User: The target is NAD(+) diphosphatase from Corynebacterium argentoratense, possibly just one domain of it, and the binder is an 81-residue minibinder.

Target sequence: MDADPQETYPRIDPAIIVAVRNKDTLLMARNAQRPGFFSLIAGYVSVEETIEDTVARELMEETGLRCHNVQYWGSQPWRNNTLMLGFFADSDGVVVGEPDGELEEIRWMTRHDIEALGKEQLPNPASIARRMINEWIHDQPRRP

Starting binder: MSYLERLYEALEEAIRTGRYRRAARRALRYLFLNEKAPPRFLSIMARMMQAQGDEALARKLRRGEASHSDLVHFLNRLAQQ

Modelled complex:
């Protein structure tokens, strides 16, 4: 045994990403670091936290919103050994907490609003964020 | 003031007060959004590791051997305080 053994374990850091619905809108957010770029609420899972608890915590911290009906959608490996875990959720849109100031802008966007955004204002088409946004856009009533 | 300048102010305040939770969460968001951490970010992390008694990790970081995941794991522990 080494005098100062440092255990090394391959690490995968879980993070959540959540598409939050309110009626016919989707919550879109712009971080201050990326002007004009809109995506979904996301963040690392914390120690001793379930991934569902992470969804609620990240949403509350960044937007002051509560959510319900949290449903796993899918996952994607991401840079720096991150595993992105995607969820859909619902919110009543009522701000009940104090946002932490990390987001520059939060908007409830209709499908039309999102479709009007330029390519550089949306996540890469192959990303889990873009796939979830597109999933929601496609999930319109198809017909009577 | 730039996002990094605000982040550094929050981290320095956390060191001064011993209250880390919010600053750690802000640092985690920076690491989530950015592939690389700037030298000043890493310097502050090493000071925080030292303050928390995590000597092995602080040495690993100062040697340039700490991974992105090492930083995330450290900050997640701090975010519980």
């Amino acid at each position: 045994m080494d005098a100062d053994p440092q255990e090394t374990y391959p690490r995968i850091d879980p993070a959540i990403i959540v598409a939050v619905r309110n009626k016919d809108t989707l919550l879109m957010a712009r971080n201050a670091q990326r002007p004009g770029f809109f995506s979904l609420i996301a963040g690392y899972v914390s120690v001793e936290e379930t991934i569902e608890d992470t969804v609620a915590r990240e949403l509350m911290e960044e937007t002051g919103l509560r959510c319900h009906n949290v449903q796993y959608w899918g996952s994607q490996p991401w840079r720096n050994n991150t595993l992105m875990l995607g969820f859909f959720a619902d919110s009543d849109g009522v701000v009940v907490g104090e946002p932490d100031g990390e987001l520059e802008e939060i908007r409830w966007m209709t499908r039309h609003d999102i479709e009007a955004l330029g390519k550089e204002q949306l996540p890469n088409p192959a990303s889990i964020a873009r796939r979830m946004i597109n999933e929601w856009i496609h999930d319109q009533p198809r017909r009577p | 003031m730039s996002y990094l300048e605000r982040l550094y102010e929050a981290l320095e305040e956390a060191i001064r007060t011993g209250r880390y939770r919010r600053a750690a969460r802000r640092a985690l968001r920076y690491l989530f959004l950015n592939e690389k951490a700037p030298p000043r970010f890493l310097s502050i992390m090493a000071r925080m590791m030292q303050a928390q008694g995590d000597e092995a990790l602080a040495r690993k970081l100062r040697r340039g051997e700490a991974s992105h995941s090492d930083l995330v794991h450290f900050l997640n522990r701090l975010a519980q305080q």

What is the site like?

Advisor: The target presents strands bearing A15, A42, Y44 and M84, an acidic helix bearing E58, E61 and E62, and loops that include R11, Q33 and E102. The binder meets it mainly with helices 2 and 5. All structures and outcomes here are computed predictions, and none comes from an experiment.

User: Each round is compared with the incumbent, the best design so far. What does R26->Y/L31->R/N76->L do to the starting binder?

Advisor: It brings a large predicted loss. In helix 2, Y26 trades a salt bridge with target E102 for contact with D100, and R31 finds no steady partner. In helix 5, L76 rests on target S46 but cannot keep asparagine's hydrogen bond to the V45 backbone. The backbone hydrogen bonds from binder F32 and L33 to target R79 also disappear. No single substitution can be blamed.

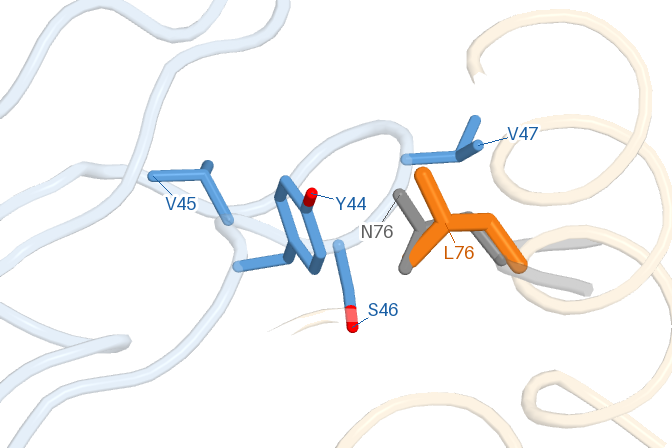
N76->L is shown near target Y44, V45, S46 and V47, with the old side chain gray, the new one orange and target residues blue. In every panel, a dashed line is a polar contact in that particular model; some don't hold up in repeat predictions, and the text doesn't count them.

User: What about N34->Y, in the loop after helix 2?

Advisor: It is predicted to bind worse. Binder N34 hydrogen-bonds to target Q33, whereas tyrosine only lies against it. The large ring may be an awkward fit at this polar edge.

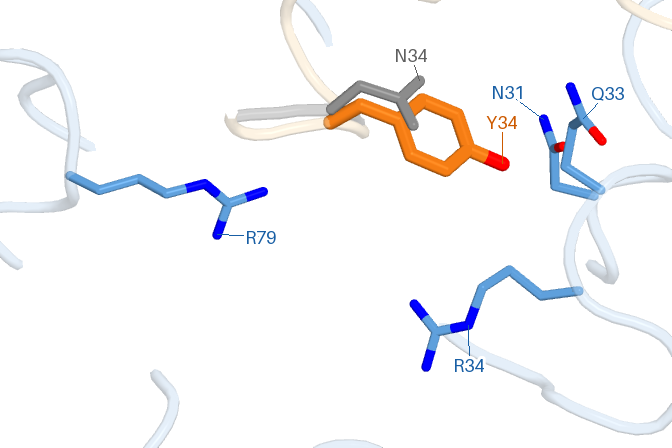
N34->Y is shown with target N31, Q33, R34 and R79.

User: And R25->N/L33->I, both in helix 2?

Advisor: The pair underperforms in silico. Binder R25 forms a salt bridge with target E61, despite lying near the like-charged R57, and the shorter, neutral asparagine makes no steady contact. I33 retains leucine's contacts with target N31 and R79. That points toward the lost arginine, although neither substitution is tested alone.

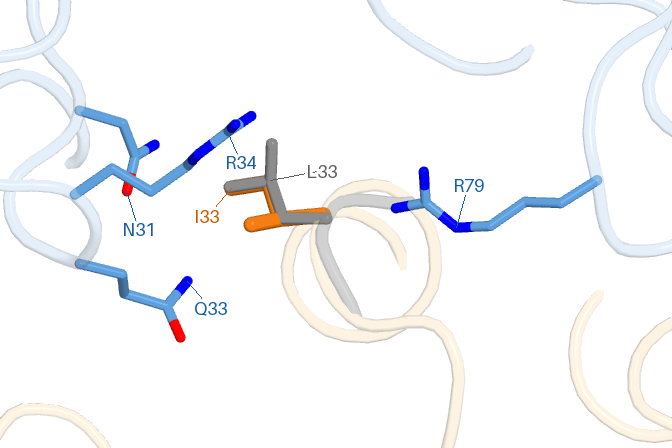
L33->I is shown with target N31, Q33, R34 and R79.

User: How does Y3->L/F32->H/A56->I fare?

Advisor: It is far inferior by the score, and the binder cannot be placed with confidence. In the incumbent, Y3 of helix 1 touches target Q33 and E102, F32 of helix 2 sits against target A15, A42, Y44 and M84, and A56 of helix 4 has no steady partner. Polar histidine may suit that hydrophobic patch poorly, but there are no reliable new contacts to check.

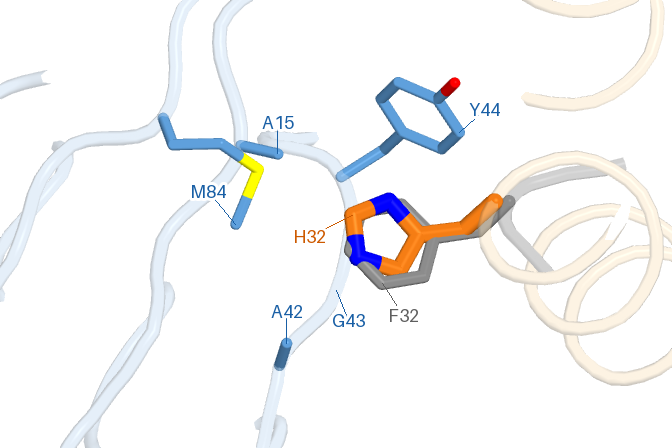
F32->H is shown with target A15, A42, G43, Y44 and M84.

User: What happens with R6->Y/R59->Y/S69->R?

Advisor: This is predicted to diminish binding sharply, again leaving no trustworthy placement. Binder R6 in helix 1 only grazes target A32, and R59 in helix 4 makes no lasting contact. S69 in helix 5 nestles against target R11 and hydrogen-bonds to D13. An arginine there could crowd and repel R11, though the other substitutions may contribute.

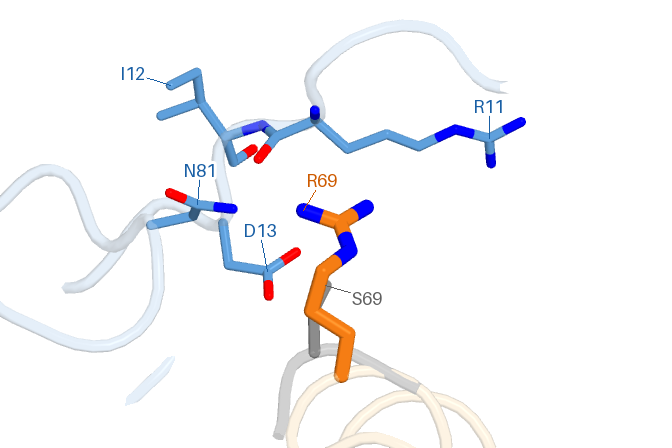
S69->R is shown with target R11, I12, D13 and N81.

User: What does Y3->P do?

Advisor: Predicted binding is essentially unchanged. Proline gives up tyrosine's packing on target Q33 and E102 and its hydrogen bond to E102, touching A32 instead. Those contacts seem dispensable, and proline is often tolerated near the start of a helix. The starting design remains the incumbent.

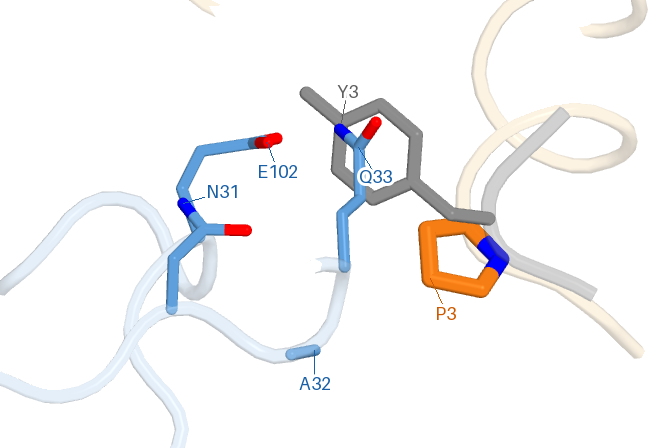
Y3->P is shown with target N31, A32, Q33 and E102.

User: And N34->D?

Advisor: The result is a predicted loss. Aspartate is about the size of asparagine, but its charged side chain cannot donate a hydrogen bond, and it hardly reaches target Q33. Binder E35 gains a salt bridge with target R79, while F32 and L33 lose their backbone hydrogen bonds to it. The added charge may rearrange this corner unfavorably.

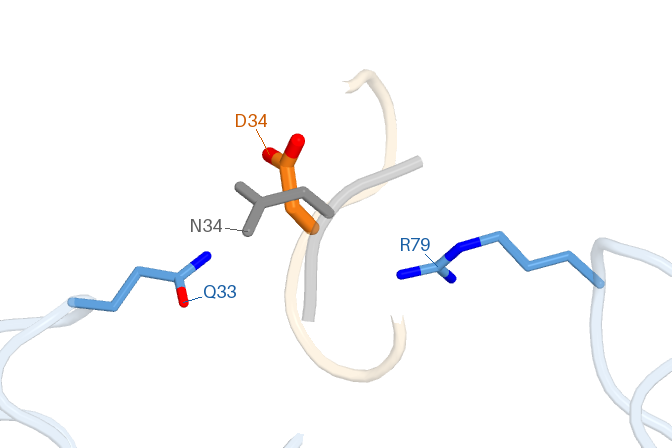
N34->D is shown with target Q33 and R79.

User: How about V72->S, in helix 5?

Advisor: It is predicted to bind much worse. Valine packs against the ring of target Y44, while the smaller, polar serine only brushes Y44 and D13. Binder H68 also loses its hydrogen bond to Y44, and E35 its backbone bond to target N80. Nonpolar bulk here probably helps seat the helix.

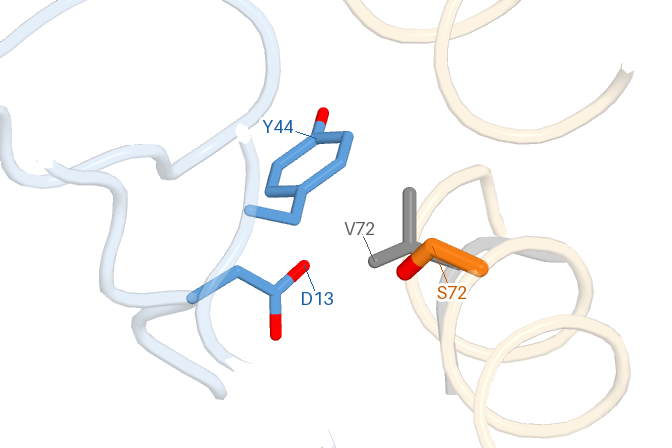
V72->S is shown with target D13 and Y44.

User: What about N34->H?

Advisor: It is about level with the incumbent by the score and is not kept. Histidine packs on target Q33 in place of the hydrogen bond, and binder L33 now touches that residue too. Losing the bond therefore cannot by itself explain the tyrosine and aspartate results. A neutral, polar side chain of moderate size may be what matters.

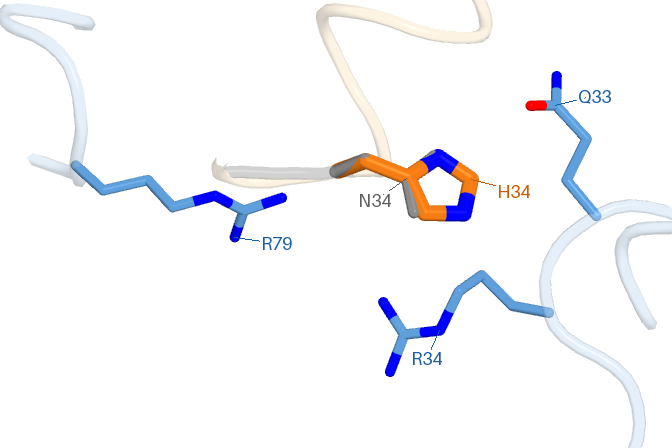
N34->H is shown with target Q33, R34 and R79.

User: What comes of Y3->F/A56->I/Q80->L?

Advisor: The combination is inferior by the score. Without the hydroxyl, binder F3 loses the hydrogen bond to target E102 and scarcely meets it or Q33. I56, like alanine, has no steady target contact, and L80 in helix 5 packs on target V47 as glutamine does. Since proline is tolerated at position 3, these contacts do not readily explain the loss.

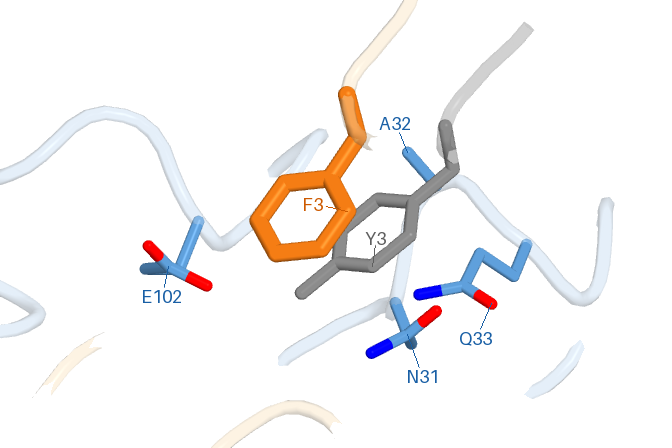
Y3->F is shown with target N31, A32, Q33 and E102.

User: And L31->K?

Advisor: It underperforms badly in silico. Binder L31 only skims target Y44, and lysine has no steady partner, yet the backbone hydrogen bonds from binder F32 and L33 to target R79, and from E35 to target N80, all vanish. The bonds to R79 also go in the round containing L31->R. Leucine probably supports the end of helix 2 in a way that a long, charged side chain cannot.

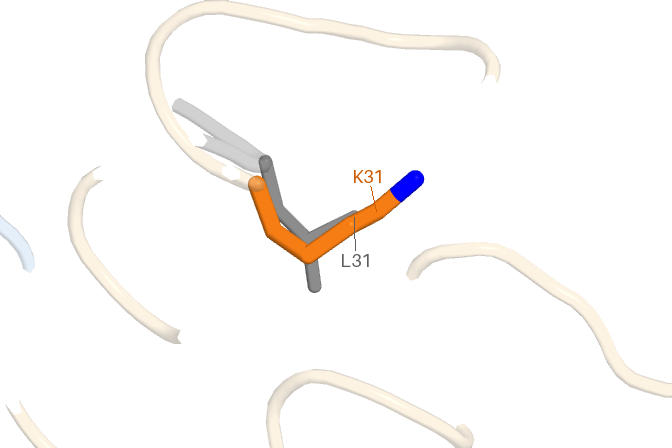
L31->K is shown with no target residue near enough to be drawn.

User: What is the effect of R29->I, in helix 2?

Advisor: It is predicted to diminish binding. Binder R29 forms salt bridges with target E58 and E62, while isoleucine retains only the packing on E102. This acidic cluster appears to need arginine's reach and positive charge.

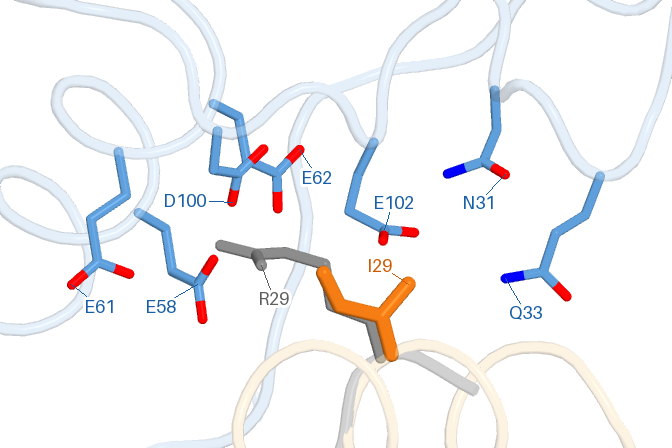
R29->I is shown with target N31, Q33, E58, E61, E62, D100 and E102.

User: How does F32->L fare?

Advisor: It is a predicted gain and becomes the incumbent. Leucine keeps the packing on target A15, A42 and Y44 and adds G43, while giving up M84 and this position's backbone hydrogen bond to R79. Binder H73 also comes to rest on target R11. A smaller, branched hydrophobic side chain may fit the patch more comfortably than a flat ring.

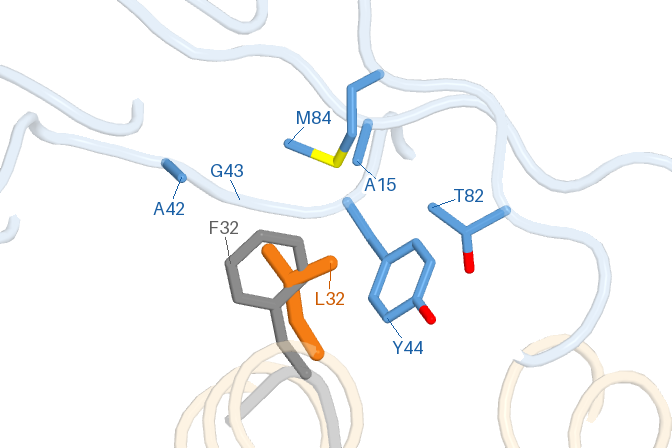
F32->L is shown with target A15, A42, G43, Y44, T82 and M84.

User: With L32 in place, what does L33->E do?

Advisor: It makes no appreciable difference in silico, so the incumbent stays. Glutamate keeps the backbone hydrogen bond to target R79 and adds hydrogen bonds to target N31 and Q33, while binder Y3 stops packing on E102. The cost of partly burying a charge may cancel the new bonds.

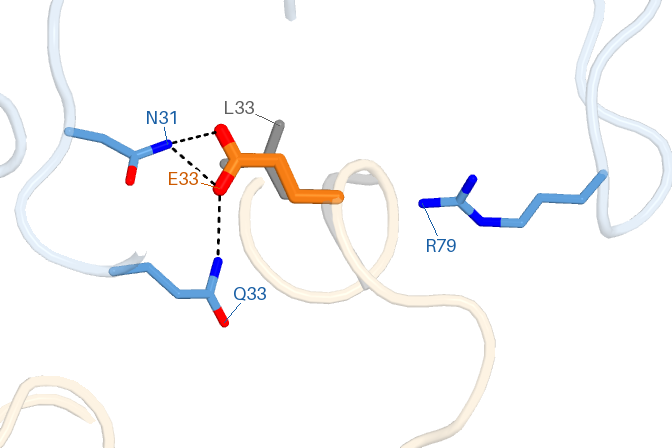
L33->E is shown with target N31, Q33 and R79.

User: And L33->Q/Q80->A?

Advisor: This pair is predicted to boost binding, and both substitutions are carried forward. The binder's new Q33 hydrogen-bonds to the target's N31 and Q33 and preserves the backbone bond to R79, much as glutamate does but without a charge. Binder A80 packs on target V47, which glutamine only grazes in the preceding incumbent. Either substitution, or both, could be responsible.

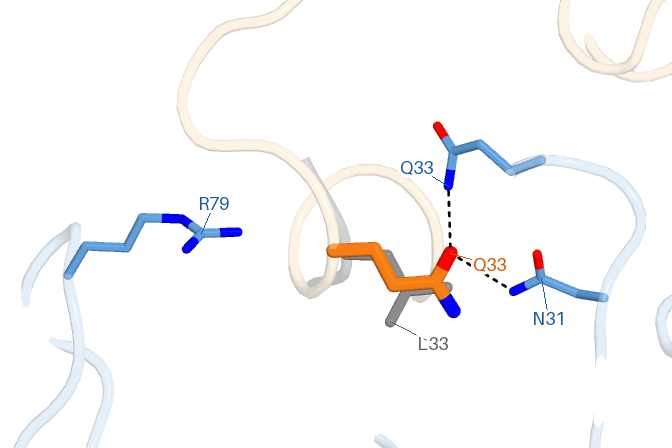
L33->Q is shown with target N31, Q33 and R79.

User: What about L28->A/S43->E/S67->T?

Advisor: It outperforms the incumbent in silico and replaces it. In helix 2, A28 gives up most of leucine's packing on target Y44. Position 43 in helix 3 and position 67 in the loop before helix 5 have no steady target contact before or after. Elsewhere, binder Y3 gains packing on target N31, binder N76 on target S46, and binder R29 no longer sits close to target R57. The binder may settle differently, but the contacts do not reveal which substitution helps.

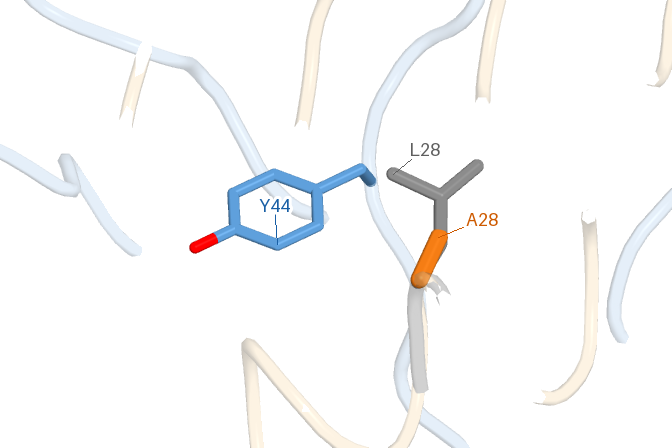
L28->A is shown with target Y44.

User: Which design is best overall?

Advisor: The one carrying L28->A/F32->L/L33->Q/S43->E/S67->T/Q80->A. It is predicted to bind far better than the start, and its interface is modelled with confidence.

Final binder: MSYLERLYEALEEAIRTGRYRRAARRAARYLLQNEKAPPRFLEIMARMMQAQGDEALARKLRRGEATHSDLVHFLNRLAAQ

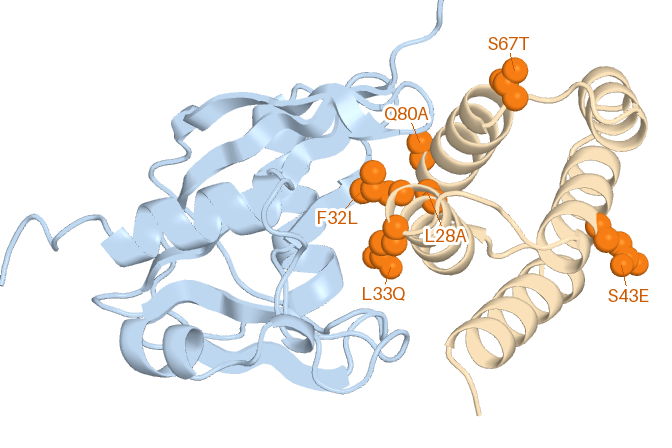
The whole final complex is shown with the target pale blue, the binder pale orange and the side chains that differ from the start as orange spheres.

User: So what does this target want from a binder?

Advisor: The predictions favor hydrophobic packing around target Y44, with leucine at binder position 32 and valine at 72, supported by leucine at 31. They favor arginine at binder position 29, facing target E58, E61, E62, D100 and E102. Arginines at 25 and 26 add salt bridges, though their value is not isolated.

At the polar rim, the best design uses binder Q33 and N34 to hydrogen-bond with the target's N31 and Q33 loop, and keeps backbone bonds to target R79 and N80. It also retains the small binder S69 beside target R11 and D13, and binder N76 against the target's V45 backbone. Binder position 3 can shed its tyrosine, and alanine is accommodated at 28 and 80.

The predictions argue against a positive charge at binder position 31, serine at 72, isoleucine at 29, and tyrosine or aspartate at 34. Histidine at 32 and arginine at 69 are also suspect, but each appears only alongside other substitutions.